Interviewer: The target is an Hsp20/alpha crystallin family protein from Paenactinomyces guangxiensis: MKMYKKHETDDDIIFYFKIPGLSKDKNIKVFTCNQTLTVKGNFSVENSYRHFQHTISIPSNTDVDGIKSIYKNDILEIRLPKEEEPANLTKNINIEFDD

The starting binder is a nanobody, numbered sequentially along its chain: EVKLVESGGGLVQPGGSLRLSCAASGSNRILVIMGWYRQTPGKQRDLVADINLFGRTNYGDSVKGRFTISRDNTKNTVYLQMNSLKPEDTAVYYCYGDGLFSPPYWGQGTQVTVSS

Co-folded model of the target and the binder:
């Protein structure tokens, strides 16, 4: 089963992750480094502590400074705007929670 | 099972307008992407427009500036406002909905005909 879905438009590449029950107090990180996007975190299930990590190649024409992340209805959306400037540095991306 | 129910198609003169609606019913599943594709005989279905749960829109090149997609998440309904219609817009318009982690849903299609 895929853990994410990719959707491409003229201006953006968009990744969707289904992450039930994500909240601001969860230890989850979204960042880019060297043309990769990483989503990783931890959650507890029935007194078990589970780790997950997804690392996805992103196009060199991604505007890294424009990457945005928003969470609603168990879906994490990460939008990667297209541009000609490749990303070579780690960049942390804030998750917006739509409550 | 989600059902997509389309309305608003029909016959219109060049330069006219139509508004399509598509309501999703029958499930508590959230449709992350909703939108419209169109198909003429002998061709693939082409994207007309889509809109996601967060309000981001995407348009086919041939309709940019003339068509506007919108969505009402409380009614699980997507709307397509079609202005400045041309004969080339004549097609069957299919509503489309995707919950992401299952196959997408399609409506039955509604005919739009632009003719003098």
């Amino acid at each position: 089963m895929k853990m994410y879905k990719k959707h491409e438009t003229d201006d953006d590449i968009i990744f969707y992750f289904k992450i039930p029950g994500l909240s601001k107090d969860k230890n989850i990180k979204v960042f880019t480094c060297n043309q990769t996007l990483t989503v990783k975190g931890n959650f507890s299930v029935e007194n078990s502590y589970r780790h997950f990590q997804h690392t996805i190649s992103i196009p060199s024409n991604t505007d890294v400074d424009g990457i945005k992340s928003i969470y609603k209805n168990d879906i994490l959306e990460i939008r990667l705007p297209k541009e000609e400037e490749p990303a070579n540095l780690t960049k942390n991306i804030n998750i917006e929670f739509d409550d | 099972e989600v059902k997509l129910v389309e309305s608003g198609g029909g016959l219109v003169q060049p330069g006219g307008s139509l508004r399509l609606s598509c309501a999703a019913s029958g499930s508590n599943r959230i449709l992350v992407i909703m939108g419209w594709y169109r198909q003429t005989p002998g061709k693939q279905r082409d994207l007309v427009a889509d809109i996601n749960l967060f309000g981001r829109t995407n348009y086919g090149d041939s309709v940019k500036g003339r068509f506007t997609i919108s969505r009402d998440n409380t009614k699980n309904t997507v709307y397509l406002q079609m202005n400045s219609l041309k004969p080339e817009d004549t097609a069957v318009y299919y509503c489309y909905g995707d919950g992401l982690f299952s196959p997408p849903y399609w409506g039955q299609g509604t005919q739009v005909t632009v003719s003098s």

How does it sit?

Designer: Its CDR1 lies against target H7, Y16, N73 and I75. CDR2 reaches target Y16, E77 and R79, while CDR3 covers Y4, K5 and Y16 through K18. All structures and outcomes here are computed predictions, not measurements.

Interviewer: The first candidate is N52→F, in CDR2, where asparagine hydrogen-bonds to target Y16 and E77. What happens?

Designer: Predicted binding is reduced, and no reliable pose emerges. Phenylalanine cannot make those bonds and may be too bulky.

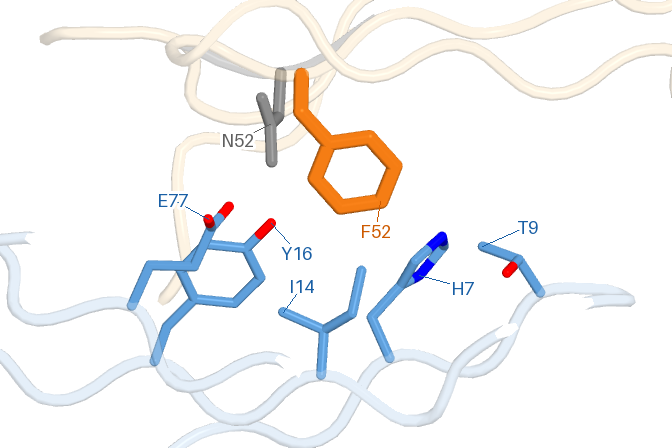
Binder N52→F near target Y16 and E77, with the old side chain gray, the new one orange and target residues blue. Throughout, dashed lines are the polar contacts of just the one model drawn; some don't hold up in repeat predictions, and the text doesn't count them.

Interviewer: What about I33→V with R56→N? I33 touches target H7, and R56 forms a salt bridge with target E77 beside R79.

Designer: Predicted binding is essentially unchanged. Valine still touches H7, and asparagine hydrogen-bonds to E77. Losing the bridge may be offset by removing repulsion from R79. The starting design remains the template, the best so far.

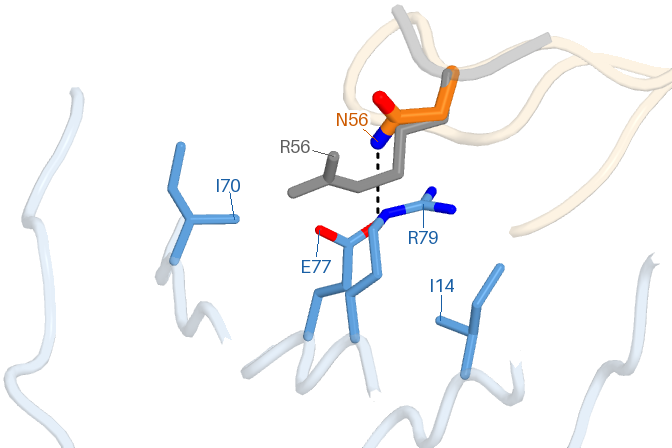
Binder R56→N near target E77 and R79.

Interviewer: And R56→K with L100→Y? Besides that bridge, this alters a CDR3 leucine resting on target K5 and Y16.

Designer: The pair is predicted to destabilize the complex. Without a dependable pose, I cannot separate lysine's shorter reach from tyrosine's bulk.

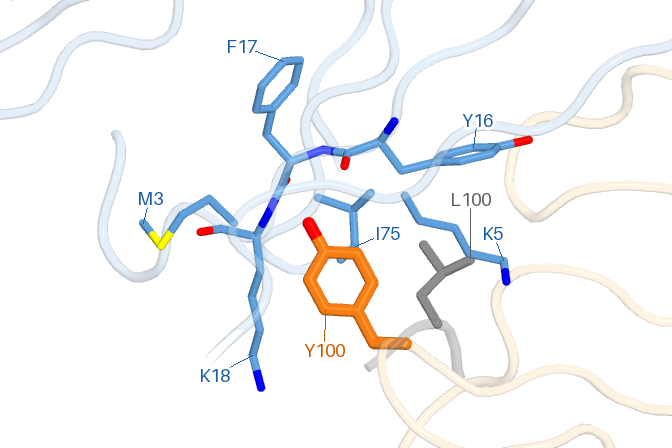
Binder L100→Y near target K5 and Y16.

Interviewer: T57, in CDR2, has no consistent target contact. What does T57→H do?

Designer: It is predicted to bind better and becomes the template. Histidine lies against target D10, hydrogen-bonding to it, including backbone to backbone. Binder Y59 also bonds to D10, and N58 to target E8. Fastening this target loop probably outweighs the loss of R56's bridge to E77.

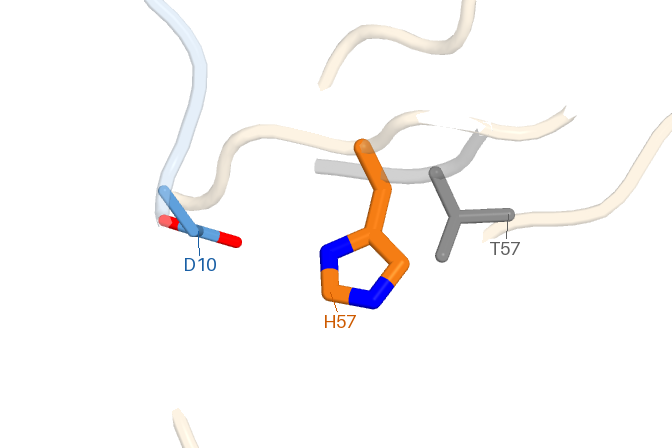
Binder T57→H beside target D10.

Interviewer: Next comes N58→R with L100→N. N58 bonds to the target's E8 backbone and touches T9; L100 contacts target Y16 and K5, bonding to the latter through its backbone.

Designer: Predicted binding is reduced. Arginine preserves the contacts at 58, but N100 only grazes target K18 and I75. Lost hydrophobic packing is a plausible cause, though neither mutation is isolated.

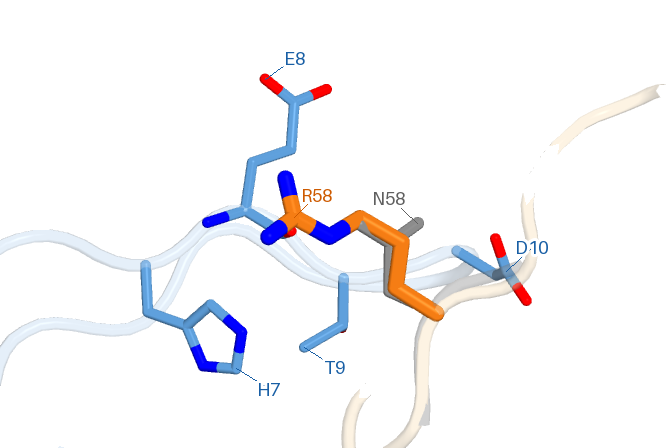
Binder N58→R near target E8 and T9.

Interviewer: In CDR3, F101 nestles against target Y4, K5, F17 and K18. How does F101→Y fare?

Designer: It is predicted to bind worse. Tyrosine contacts target M1, M3 and K18 instead, and binder H57 loses its bonds to D10. The added hydroxyl may fit poorly, shifting the binder.

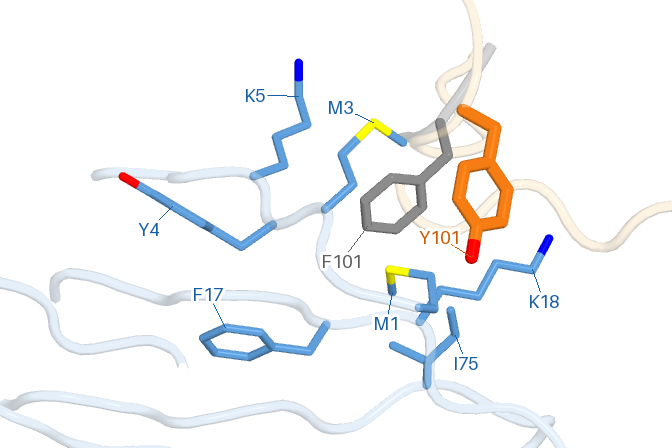
Binder F101→Y near target M1, M3, Y4 and K18.

Interviewer: And F101→L, replacing that same ring?

Designer: Predicted binding is sharply reduced. Leucine merely brushes target K2 and K18, and H57's backbone bond to D10 disappears. Hydrophobicity alone seems insufficient without the broad, flat ring.

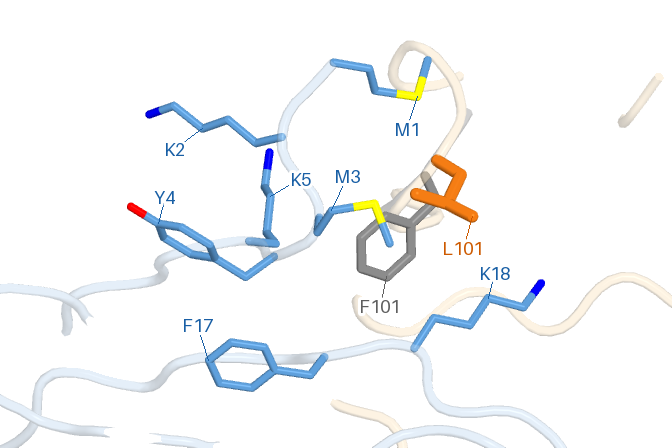
Binder F101→L near target K2, Y4 and K18.

Interviewer: Suppose H57→T reverts the residue holding target D10, while F101→R replaces the ring.

Designer: That is predicted to destabilize the complex greatly, with no credible pose. Both contact patches may suffer, and arginine would bring positive charge near target K5 and K18.

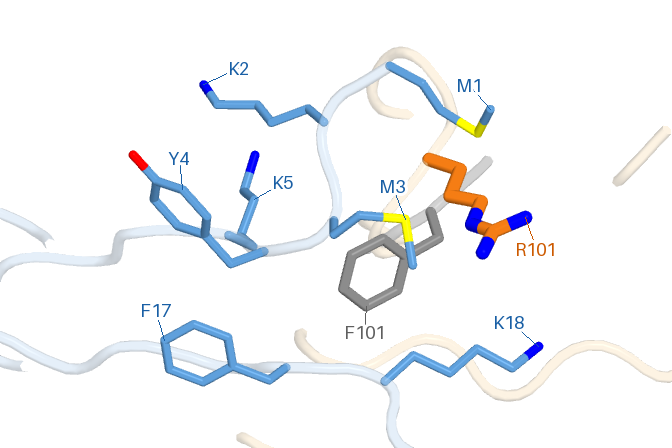
Binder F101→R near target K5, F17 and K18.

Interviewer: What about L53→F with N58→G? In CDR2, L53 touches target K72 and N73, while N58 holds E8 and T9.

Designer: Together they are predicted to stabilize the complex, giving a new template. F53 retains K72, G58 barely reaches T9 and D10, and binder R56 gains a salt bridge with target D12. Glycine may let the loop settle differently, but the credit could belong to either mutation.

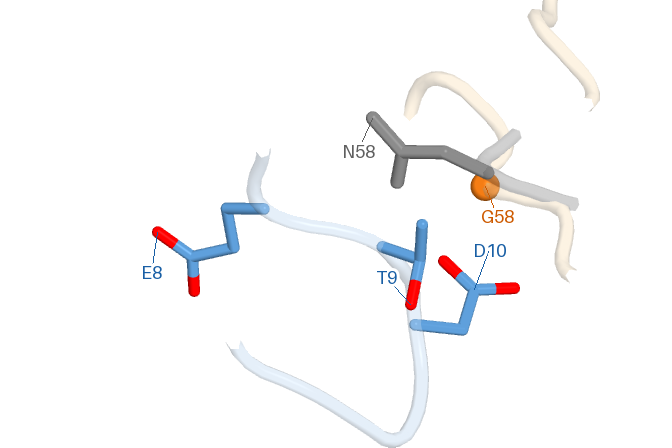
Binder N58→G near target E8, T9 and D10.

Interviewer: On this template, N52 still bonds to target Y16 and E77. What does N52→F do here?

Designer: It is predicted to bind far worse, again without a trustworthy pose. The site seems to need a small polar residue.

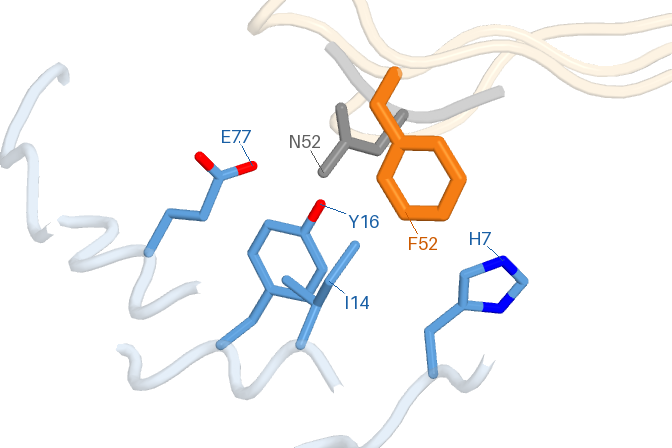
Binder N52→F near target I14, Y16 and E77.

Interviewer: Then F53→L with F54→G? Both rings touch target K72, and F54 also meets I70 and E77.

Designer: Predicted binding is improved, and this becomes the template. Neither new residue keeps steady target contact, and N52 loses its E77 bond. However, binder R56 gains target T9 and F101 gains Y16. Shedding bulk may help the rest seat, though the contacts do not fully explain the gain.

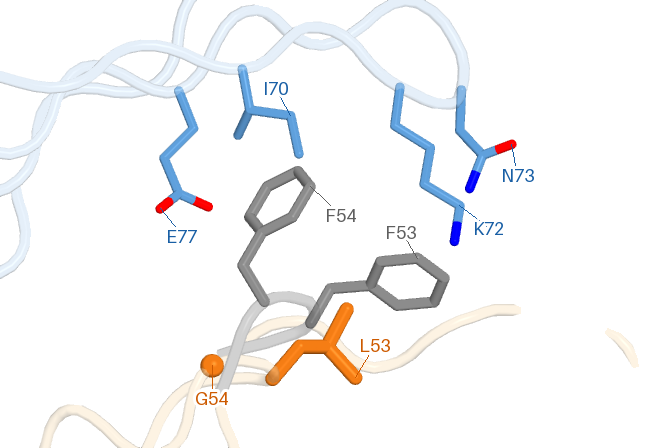
Binder F53→L and F54→G near target I70, K72 and E77.

Interviewer: Now R56→K with L100→I. R56 bridges to target D12 and touches T9, I14 and R79; L100 covers target K5, Y16 and I75.

Designer: This candidate is predicted to bind worse. Lysine keeps the bridge but loses T9, isoleucine loses I75, and binder F101 slips off Y16. Shape probably matters even when charge and hydrophobicity are preserved.

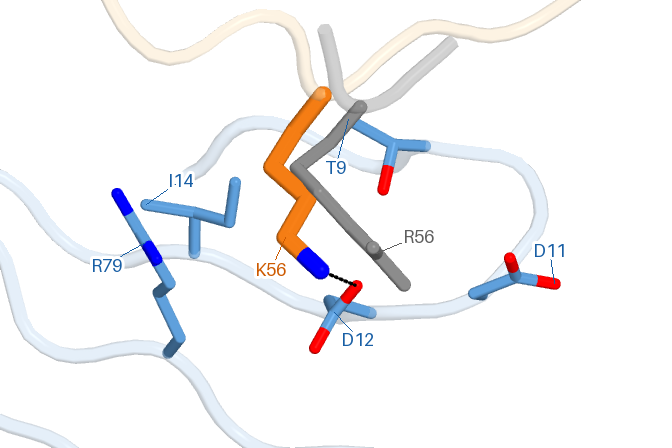
Binder R56→K near target T9, D12 and I14.

Interviewer: How about N52→I with F101→L? N52 bonds to target Y16, and F101 now spans target Y4, K5, Y16 through K18, and I75.

Designer: Predicted binding drops steeply. Isoleucine touches target I14 in place of the hydrogen bond, and leucine retains only K18 and I75. F101→L was damaging alone earlier, so isoleucine's share is uncertain.

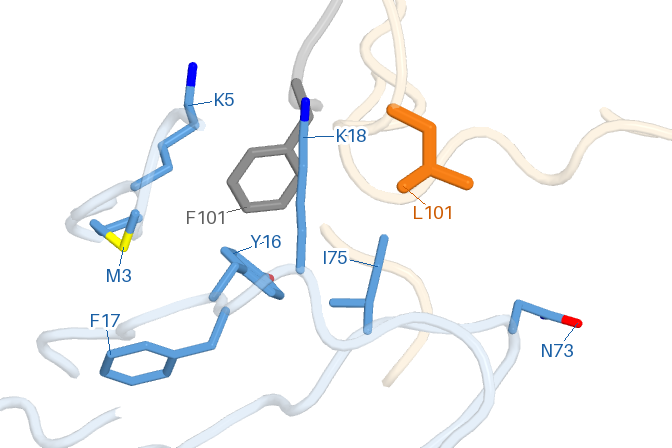
Binder F101→L near target Y16, K18 and I75.

Interviewer: And I51→Y with N52→Q? I51 has no lasting target contact, while its neighbor holds Y16.

Designer: They are predicted to destabilize the complex severely, leaving no convincing pose. Glutamine may be too long for that bond, or tyrosine may distort CDR2.

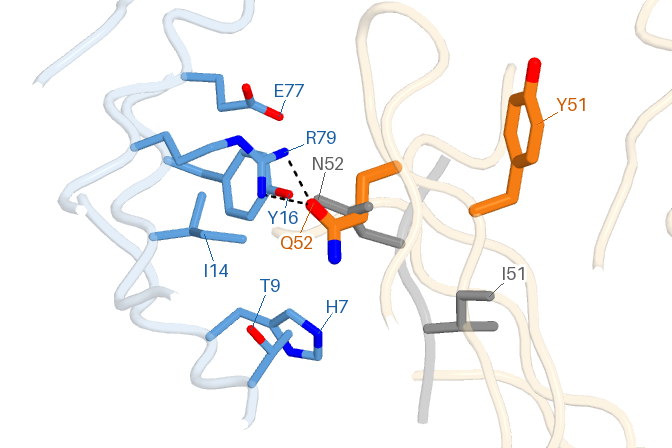
Binder I51→Y and N52→Q near target I14, Y16 and E77.

Interviewer: What of Y59→L with G99→L? Y59's backbone bonds to target D10, and G99, in CDR3, skims target I75.

Designer: Predicted binding is about the same, so the template stays. Both contacts persist, presumably because a backbone bond needs no particular side chain and L99 adds little packing.

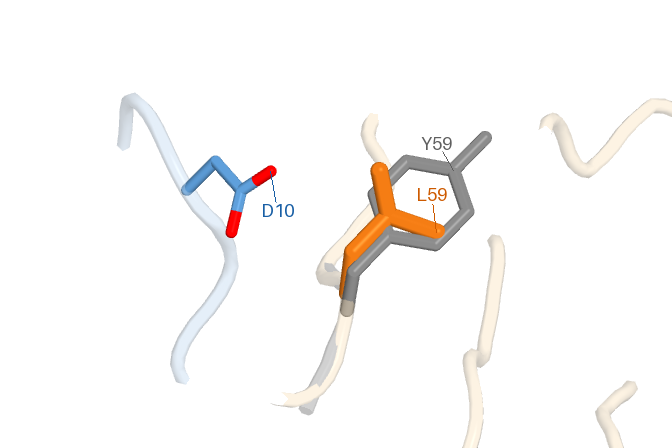
Binder Y59→L beside target D10.

Interviewer: Consider D50→E with R56→P. D50, in CDR2, touches and hydrogen-bonds to target H7; R56 bridges to D12.

Designer: The pair is predicted to bind much worse, and the pose is unresolved. Proline cannot form the bridge and constrains the backbone, while glutamate may overshoot H7.

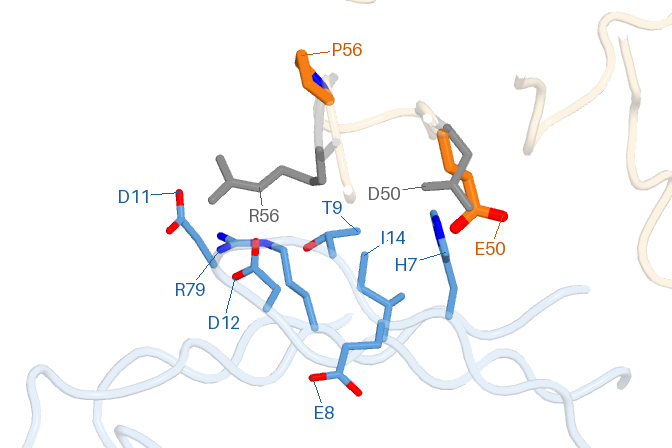
Binder D50→E and R56→P, overlaid on the earlier design's pose, near target H7, D12 and R79.

Interviewer: And D50→V alone, at that H7 contact?

Designer: Predicted binding is greatly reduced. Valine still touches H7 but cannot hydrogen-bond through its side chain, which suggests that the polar interaction is what counts.

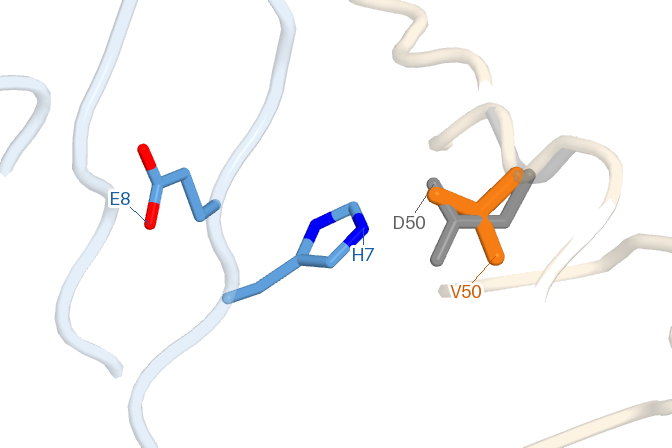
Binder D50→V near target H7 and E8.

Interviewer: Which design is best overall?

Designer: The one carrying F54→G, T57→H and N58→G: EVKLVESGGGLVQPGGSLRLSCAASGSNRILVIMGWYRQTPGKQRDLVADINLGGRHGYGDSVKGRFTISRDNTKNTVYLQMNSLKPEDTAVYYCYGDGLFSPPYWGQGTQVTVSS

It is predicted to bind far better than the start, with moderate confidence in the modelled interface.

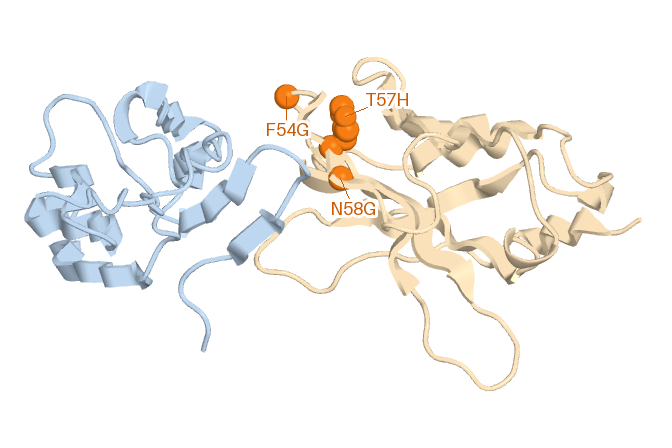
The final complex, with the target pale blue, the binder pale orange and side chains differing from the start as orange spheres.

Interviewer: So what does this target want from a binder?

Designer: The predictions favor phenylalanine at binder 101 and leucine at 100, covering the patch around target K5, Y16, K18 and I75. They favor short polar partners for target H7 and Y16, namely D50 and N52. Along the target's acidic loop, they favor H57 and the backbone at 59 holding D10, with R56 reaching D12. Glycine suits 54 and 58, although each arrived with another mutation.

Avoid hydrophobic replacements at 50 and 52, and swapping F101 for tyrosine or leucine. Treat conservative changes at 56 and 100 cautiously too, since the predictions appear to reward fit as well as chemistry.